Biochemist: How does the starting nanobody sit on its target, a winged helix-turn-helix domain-containing protein from Streptosporangiaceae?

Target: MVGSQESAPQWRQDRARWKQAYDILRGQLERGEYKTGFPIPSLNQLEQQFPDLARNTIRKAVDRLEREGFVRAEVGVGTFVRPSDEWEPTGD

Starting nanobody: QLQLVESGGGLVQAGGSLRLSCTASGSAEYMGWFRQGPGKEREFVAVINVSSGSTYYVDSVKGRFTISRDNAKNTLYLQMNSLKSEDTAVYYCAALIIGGDYQIYWGKGTRVTVSS

Computed backbone of the complex, before any changes:
């Protein structure tokens, strides 16, 4: 039930868009919409899900997910969901 | 409509081995194994990138379980060695097709029971 069904969200103007995208993606991960060991959608696919966001904005959100242990990038292959016991969100 | 059929589950004593199989009706970009123990949520076990052969395992099975694939038969395997009672679970085959829509397909599962 993850995929292209989501419409573009209504972005809050008083908060950075990359942080809002991060919150959405983190929520999807925590609900199990992307499974450990499988990749999350690529940046190209995420641009299709979030057509109002620049690629760099999406990259910033994904970069934070990686720093917090939710995912691991494999260059040229994909960005993979790590086991949930390795997730270390910073709470901010 | 990718269909996945698992087999090979059963009852085995602790320290024993079992080999699970999963036959897919079509192609997928990633295939993997998940399991759900009694009273637990479904958890990741192992995954393979079908084209590259790269694998990834949950820490608790590293060195004991091996995921592999027979390309000609479109069949995924999980070799489980040195089984422990905590490995008792229903094991699910899963496949990911990324192109177009992001789609994860699941088998019905095969039960593995490890007795002490």

Structural biologist: Binder Y30, F34, V47, A94, L96 and I104 gather around target F38, while binder Y30 and Y102 hydrogen-bond to the target backbone at V77 and P39, respectively. All structures and binding effects here are computed, and none has been tested experimentally. Numbering runs sequentially along each chain, without an antibody scheme. Each step mutates the best design so far, and only favored steps carry forward.

Biochemist: What does L96M+D101Y+Y102M do?

Structural biologist: Binder L96 touches target F38 and P39, and Y102 touches target Y34, P39 and P41; D101 has no steady partner. The mutant is predicted to bind worse. It has no reliable placement, so blaming the missing tyrosine is only a guess.

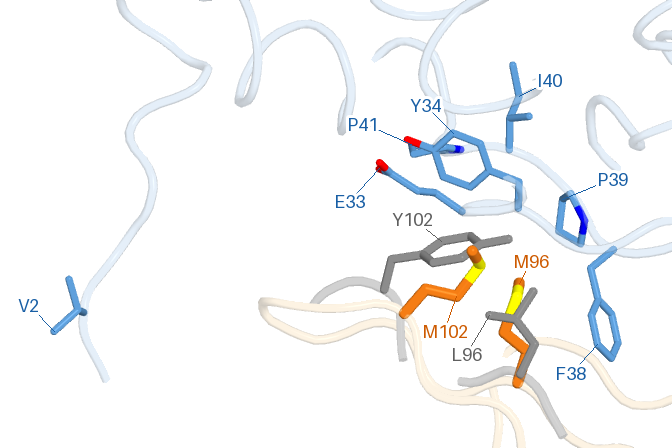
Y102M and L96M near target Y34, F38 and P39, with old side chains gray, new ones orange and target residues blue. Dashes in these pictures mark polar contacts in a single prediction; some don't hold up in repeat predictions, and the text doesn't count them.

Biochemist: And Y56H+G100P?

Structural biologist: Binder Y56 grazes target R72, and G100 makes no lasting contact. The predicted effect is positive, so both stay. H56 rests against target E74, binder N49 gains a hydrogen bond to target V77's backbone, and P100 remains unengaged. Histidine may suit its acidic neighbor, or proline may stiffen the loop.

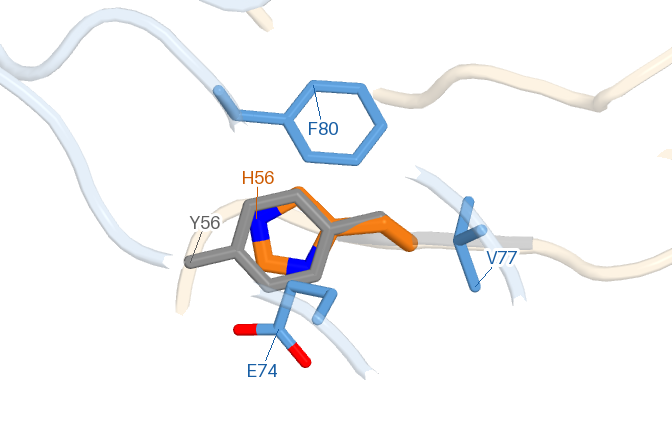
Y56H near target E74, V77 and F80, with the old binder overlaid on the new pose.

Biochemist: What about Y30L+Y102N?

Structural biologist: Besides their backbone bonds, binder Y30 covers target F38 and P39, and Y102 now meets target E33 and Y34. This step is expected to hurt greatly. No convincing pose emerges, plausibly because two anchoring rings disappear together.

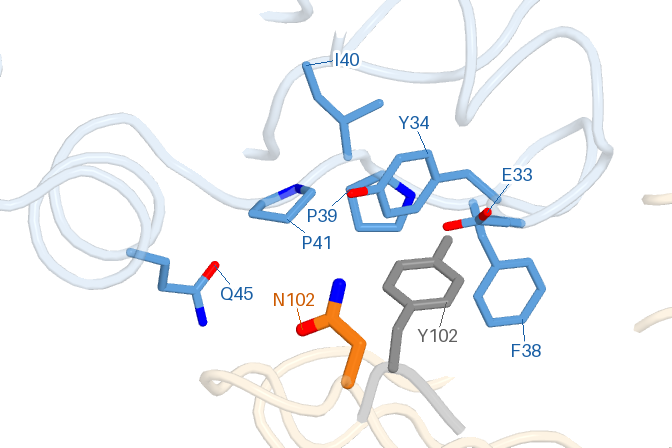
Y102N beside target E33, Y34 and P39.

Biochemist: How does V47F+Y102V fare?

Structural biologist: Binder V47 lies against target F38 and F80, while Y102 holds target E33, Y34 and P39. The calculation strongly disfavors the pair. The complex becomes uncertain, perhaps through crowding at 47 or loss of the tyrosine.

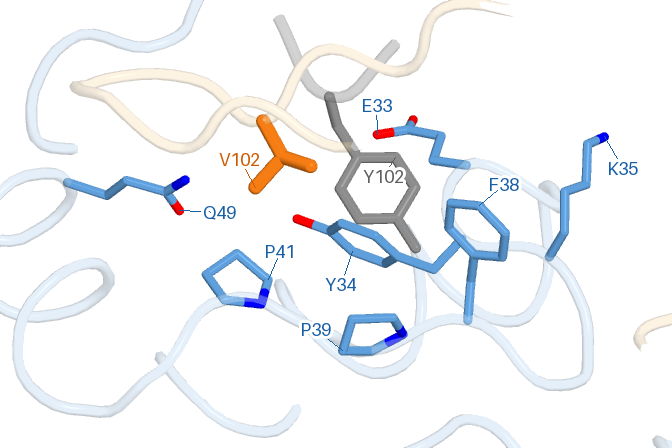
Y102V near target Y34, K35 and P39.

Biochemist: And Y30F+Y102V?

Structural biologist: These binder tyrosines bond to the target backbone at V77 and P39. The mutant is predicted to bind far worse, with no dependable pose. Neither new side chain can hydrogen-bond, which may be the reason.

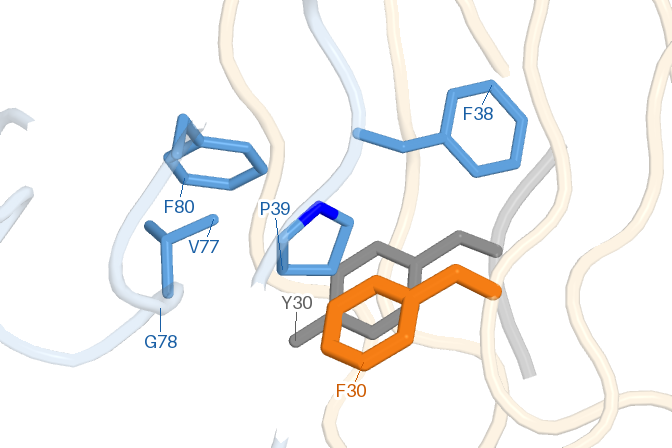
Y30F among target F38, P39 and V77.

Biochemist: What about Y102N alone?

Structural biologist: It replaces the ring that meets target E33, Y34 and P39. The predicted effect is strongly negative, and the binder again cannot be placed reliably. This isolates position 102: asparagine probably lacks the reach and surface to bond and pack as tyrosine does.

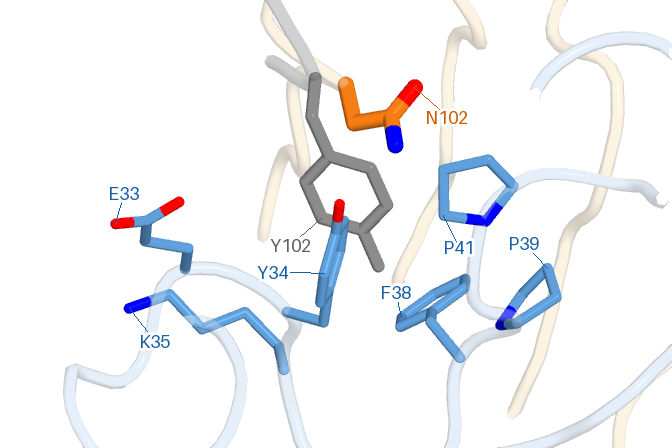
Y102N alongside target E33, Y34, K35 and P39.

Biochemist: What happens with Y30W+T55L+I97V?

Structural biologist: Binder Y30 engages target F38, P39 and V77, T55 brushes target V77, and I97 has no stable contact. The modelled interaction gets stronger, and all three carry forward. W30 spreads over target F38, P39 and F80, and binder H56 hydrogen-bonds to target E74, although both bonds to target V77 go. With L55 and V97 unengaged, the broader ring is a plausible but unisolated cause.

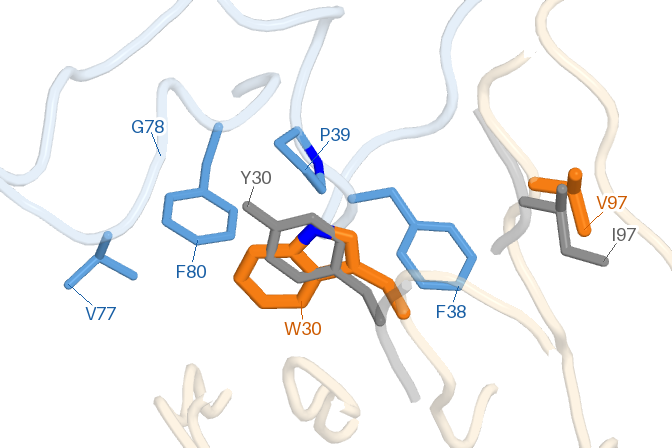
Y30W and I97V with target F38, P39 and F80.

Biochemist: And S54N+L96I?

Structural biologist: Binder S54 touches target V77, and L96 touches target F38 and P39. The pair is expected to hurt. Those contacts survive and N54 bonds to target G76's backbone, but binder W30 leaves target F38. Isoleucine's branching may disturb that hydrophobic cluster.

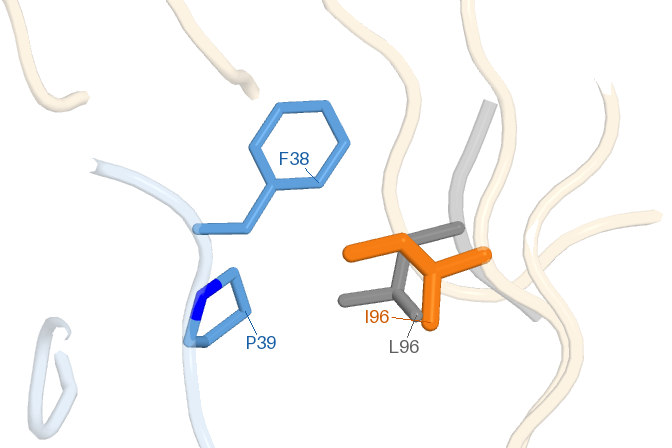
L96I beside target F38 and P39.

Biochemist: How about E29D+S54G?

Structural biologist: Binder E29 hydrogen-bonds to target Q45, and S54 leans on target V77. The calculation favors this step, making it the best design so far. D29 loses the bond and G54 only skims target V77, while binder H56 gains packing against target E74. These contacts don't readily explain the gain.

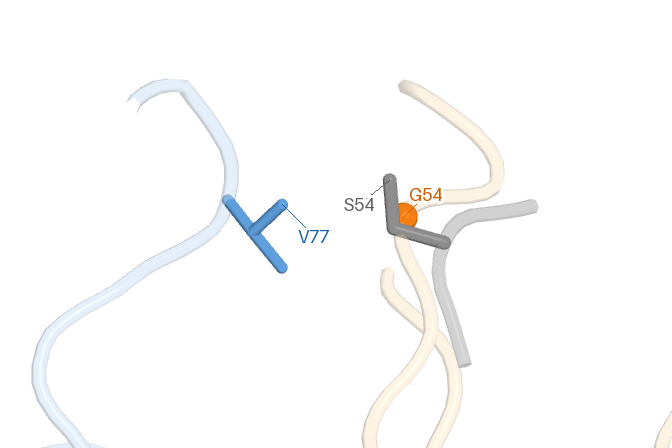
S54G next to target V77.

Biochemist: What does H56Y+L96V do?

Structural biologist: Binder H56 bonds to target E74 and touches target F80; L96 spans target F38 and P39. The modelled interaction gets much weaker. Y56 packs without the hydrogen bond, V96 misses target P39, and binder I104 loses target F38. Both polar and hydrophobic losses could contribute.

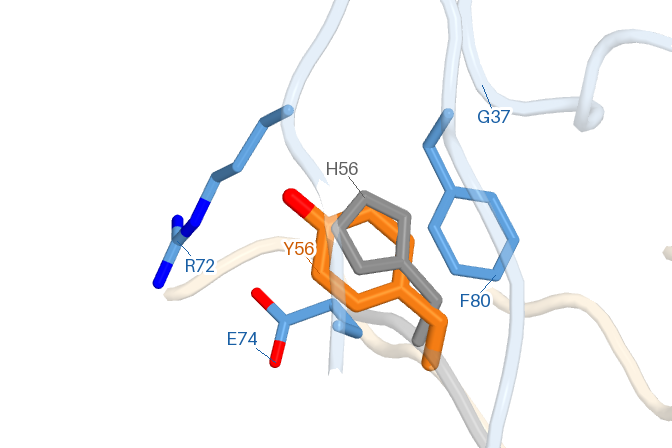
H56Y near target R72, E74 and F80.

Biochemist: And G32F?

Structural biologist: Binder G32 scarcely reaches target F38. This mutation is expected to help, and it stays. F32 covers target F38 and P39, and the pose shifts: binder W30 gives up some packing, but it and N49 bond to target V77's backbone, and binder D29 bonds to target Q45. The ring probably fills space that glycine leaves empty.

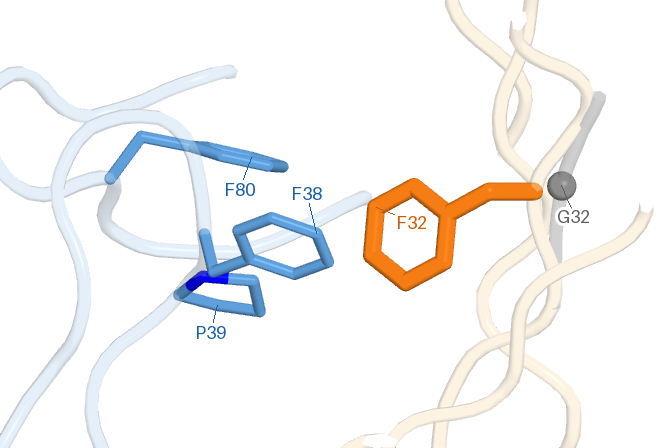
G32F near target F38, P39 and F80, with the old binder overlaid on the new pose.

Biochemist: What about H56Y+I104D?

Structural biologist: Binder H56 now contacts target E74 and V77, and I104 contacts target K35 and F38. The predicted effect is strongly negative. Those contacts persist and D104 forms a salt bridge with target K35, but binder Y102 loses a bond to that lysine's backbone. Burying charge beside a phenyl ring may cost more than the bridge returns, though H56Y could share the blame.

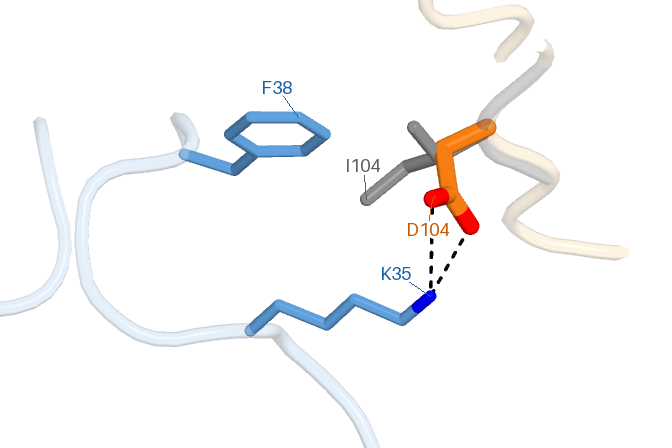
I104D beside target K35 and F38.

Biochemist: And G54H+I104V?

Structural biologist: Binder G54 skims target G76 and V77, while I104 sits against target K35 and F38. This version is predicted to bind worse. H54 packs more fully and V104 keeps its partners, but binder H56 loses target V77. Bulk at 54 may displace it, or valine may fill its own site less well.

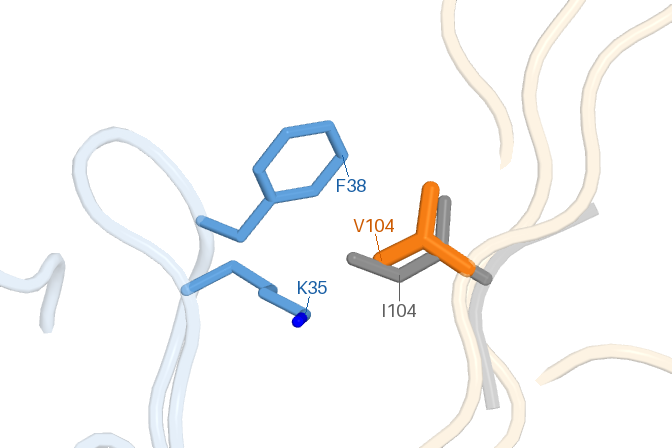
I104V against target K35 and F38.

Biochemist: How does F32V+N49R+G54V fare?

Structural biologist: Binder F32 covers target F38 and P39, N49 bonds to target V77, and G54 grazes that same target loop. The step is strongly disfavored by the calculation. V32 misses target P39, and V54 meets target V77 while R49 hardly does. The pose shifts and hydrogen bonds to target Q45, G76 and V77 vanish, likely explaining the drop.

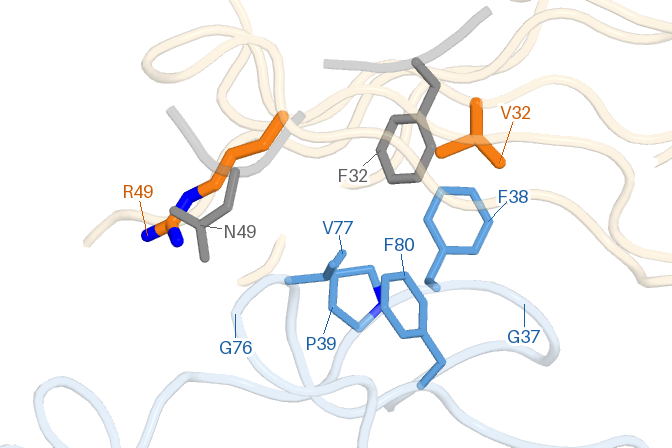
F32V and N49R with target F38, P39 and V77.

Biochemist: What about G54L+H56D?

Structural biologist: Binder G54 lightly touches target G76 and V77, and H56 rests on target E74 and V77. The modelled interaction gets weaker. L54 reaches target G76, but D56 brings negative charge close to target E74, suggesting repulsion.

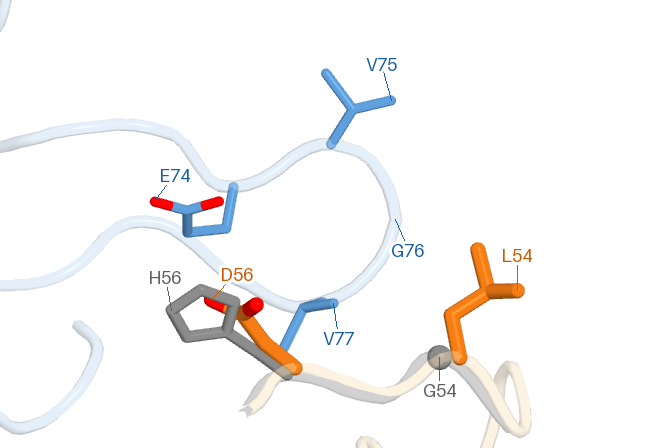
H56D and G54L near target E74, G76 and V77.

Biochemist: And L55T+I104A?

Structural biologist: Binder L55 brushes target V77, and I104 meets target K35 and F38. The predicted effect is negative. Both keep their partners, while binder L96 gains target F38 and binder H56 loses target V77. Alanine may bury too little surface, though the contacts are inconclusive.

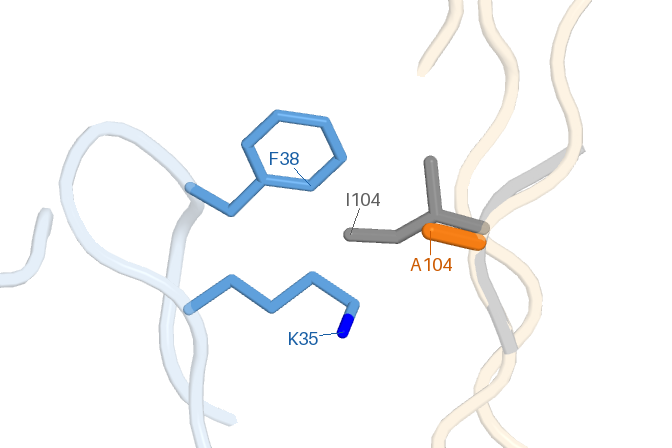
I104A near target K35 and F38.

Biochemist: What does D29S+N49R+S52D do?

Structural biologist: Binder D29 bonds to target Q45, and N49 and S52 bond to the target backbone at V77 and G76. The combination is expected to hurt. S29 keeps its bond and R49 bonds to both backbone sites, but D52 loses its own, and binder Y102 loses its bond to target K35. Arginine's added contacts apparently fail to compensate.

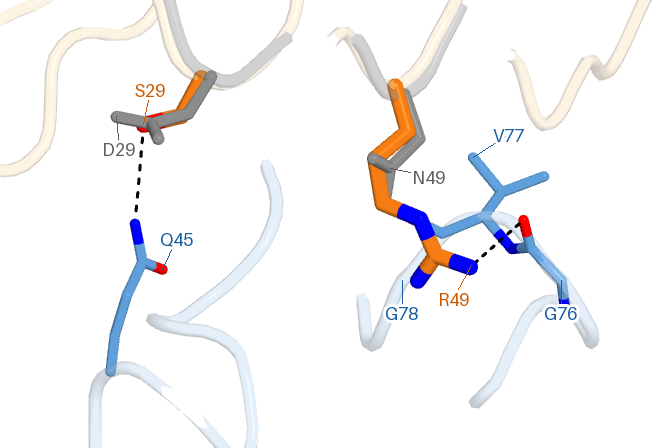
N49R and D29S with target Q45, G76 and V77.

Biochemist: How about F32G+H56Y?

Structural biologist: Binder F32 lies on target F38 and P39, and H56 on target E74 and V77. The mutant is predicted to bind worse. G32 hardly reaches target F38, and Y56 meets target E74 and F80. The pose shifts, with binder W30 regaining packing as bonds to target Q45 and V77 break. This largely reverses the G32F rearrangement, suggesting that the ring supports those bonds.

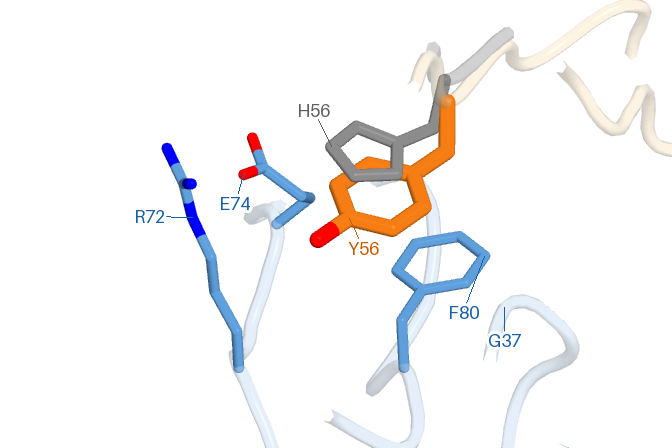
H56Y near target E74 and F80, with the old binder overlaid on the new pose.

Biochemist: And N49D+I98W?

Structural biologist: Binder N49 bonds to target V77's backbone, and I98 nestles against target P41 and Q45. The calculation strongly disfavors the pair and yields no trustworthy pose. Aspartate's side chain cannot donate a hydrogen bond and tryptophan may be too bulky, but either explanation is conjecture.

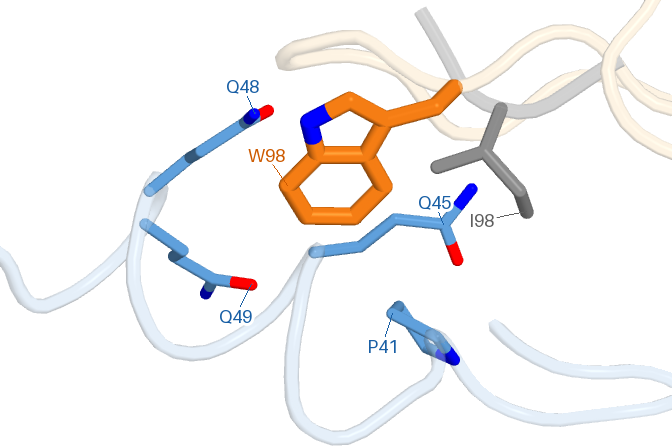
I98W near target P41, Q45 and Q49.

Biochemist: Which design comes out best overall?

Structural biologist: The one carrying E29D+Y30W+G32F+S54G+T55L+Y56H+I97V+G100P. It is predicted to bind far better than the start, with a confidently modelled interface.

Final nanobody: QLQLVESGGGLVQAGGSLRLSCTASGSADWMFWFRQGPGKEREFVAVINVSSGGLHYVDSVKGRFTISRDNAKNTLYLQMNSLKSEDTAVYYCAALVIGPDYQIYWGKGTRVTVSS

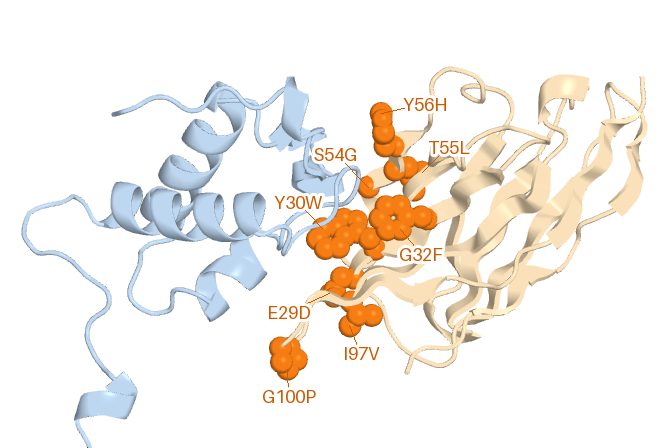
The final complex, with the target pale blue, the binder pale orange and side chains differing from the start as orange spheres.

Biochemist: So what does this target want from a binder?

Structural biologist: The predictions favor hydrophobic cover over target F38 and P39, supplied by binder aromatics W30, F32, F34 and W106 together with L96 and I104. They also favor hydrogen bonds to exposed target backbone: binder Y102 to target K35 and P39, binder W30 and N49 to target V77, and binder S52 to target G76. Around the edge, they favor binder H56 beside target E74, glycine at 54, and binder D29 and I98 near target Q45.

Disfavored steps replace binder Y102, shrink 32 or 104, swap out L96 or N49, enlarge 54 or 98, or put tyrosine at 56 or aspartate at 52, 56 or 104. Only the preferences at 32 and 102 rest on single mutations; the others are inferred from combinations and modelled contacts.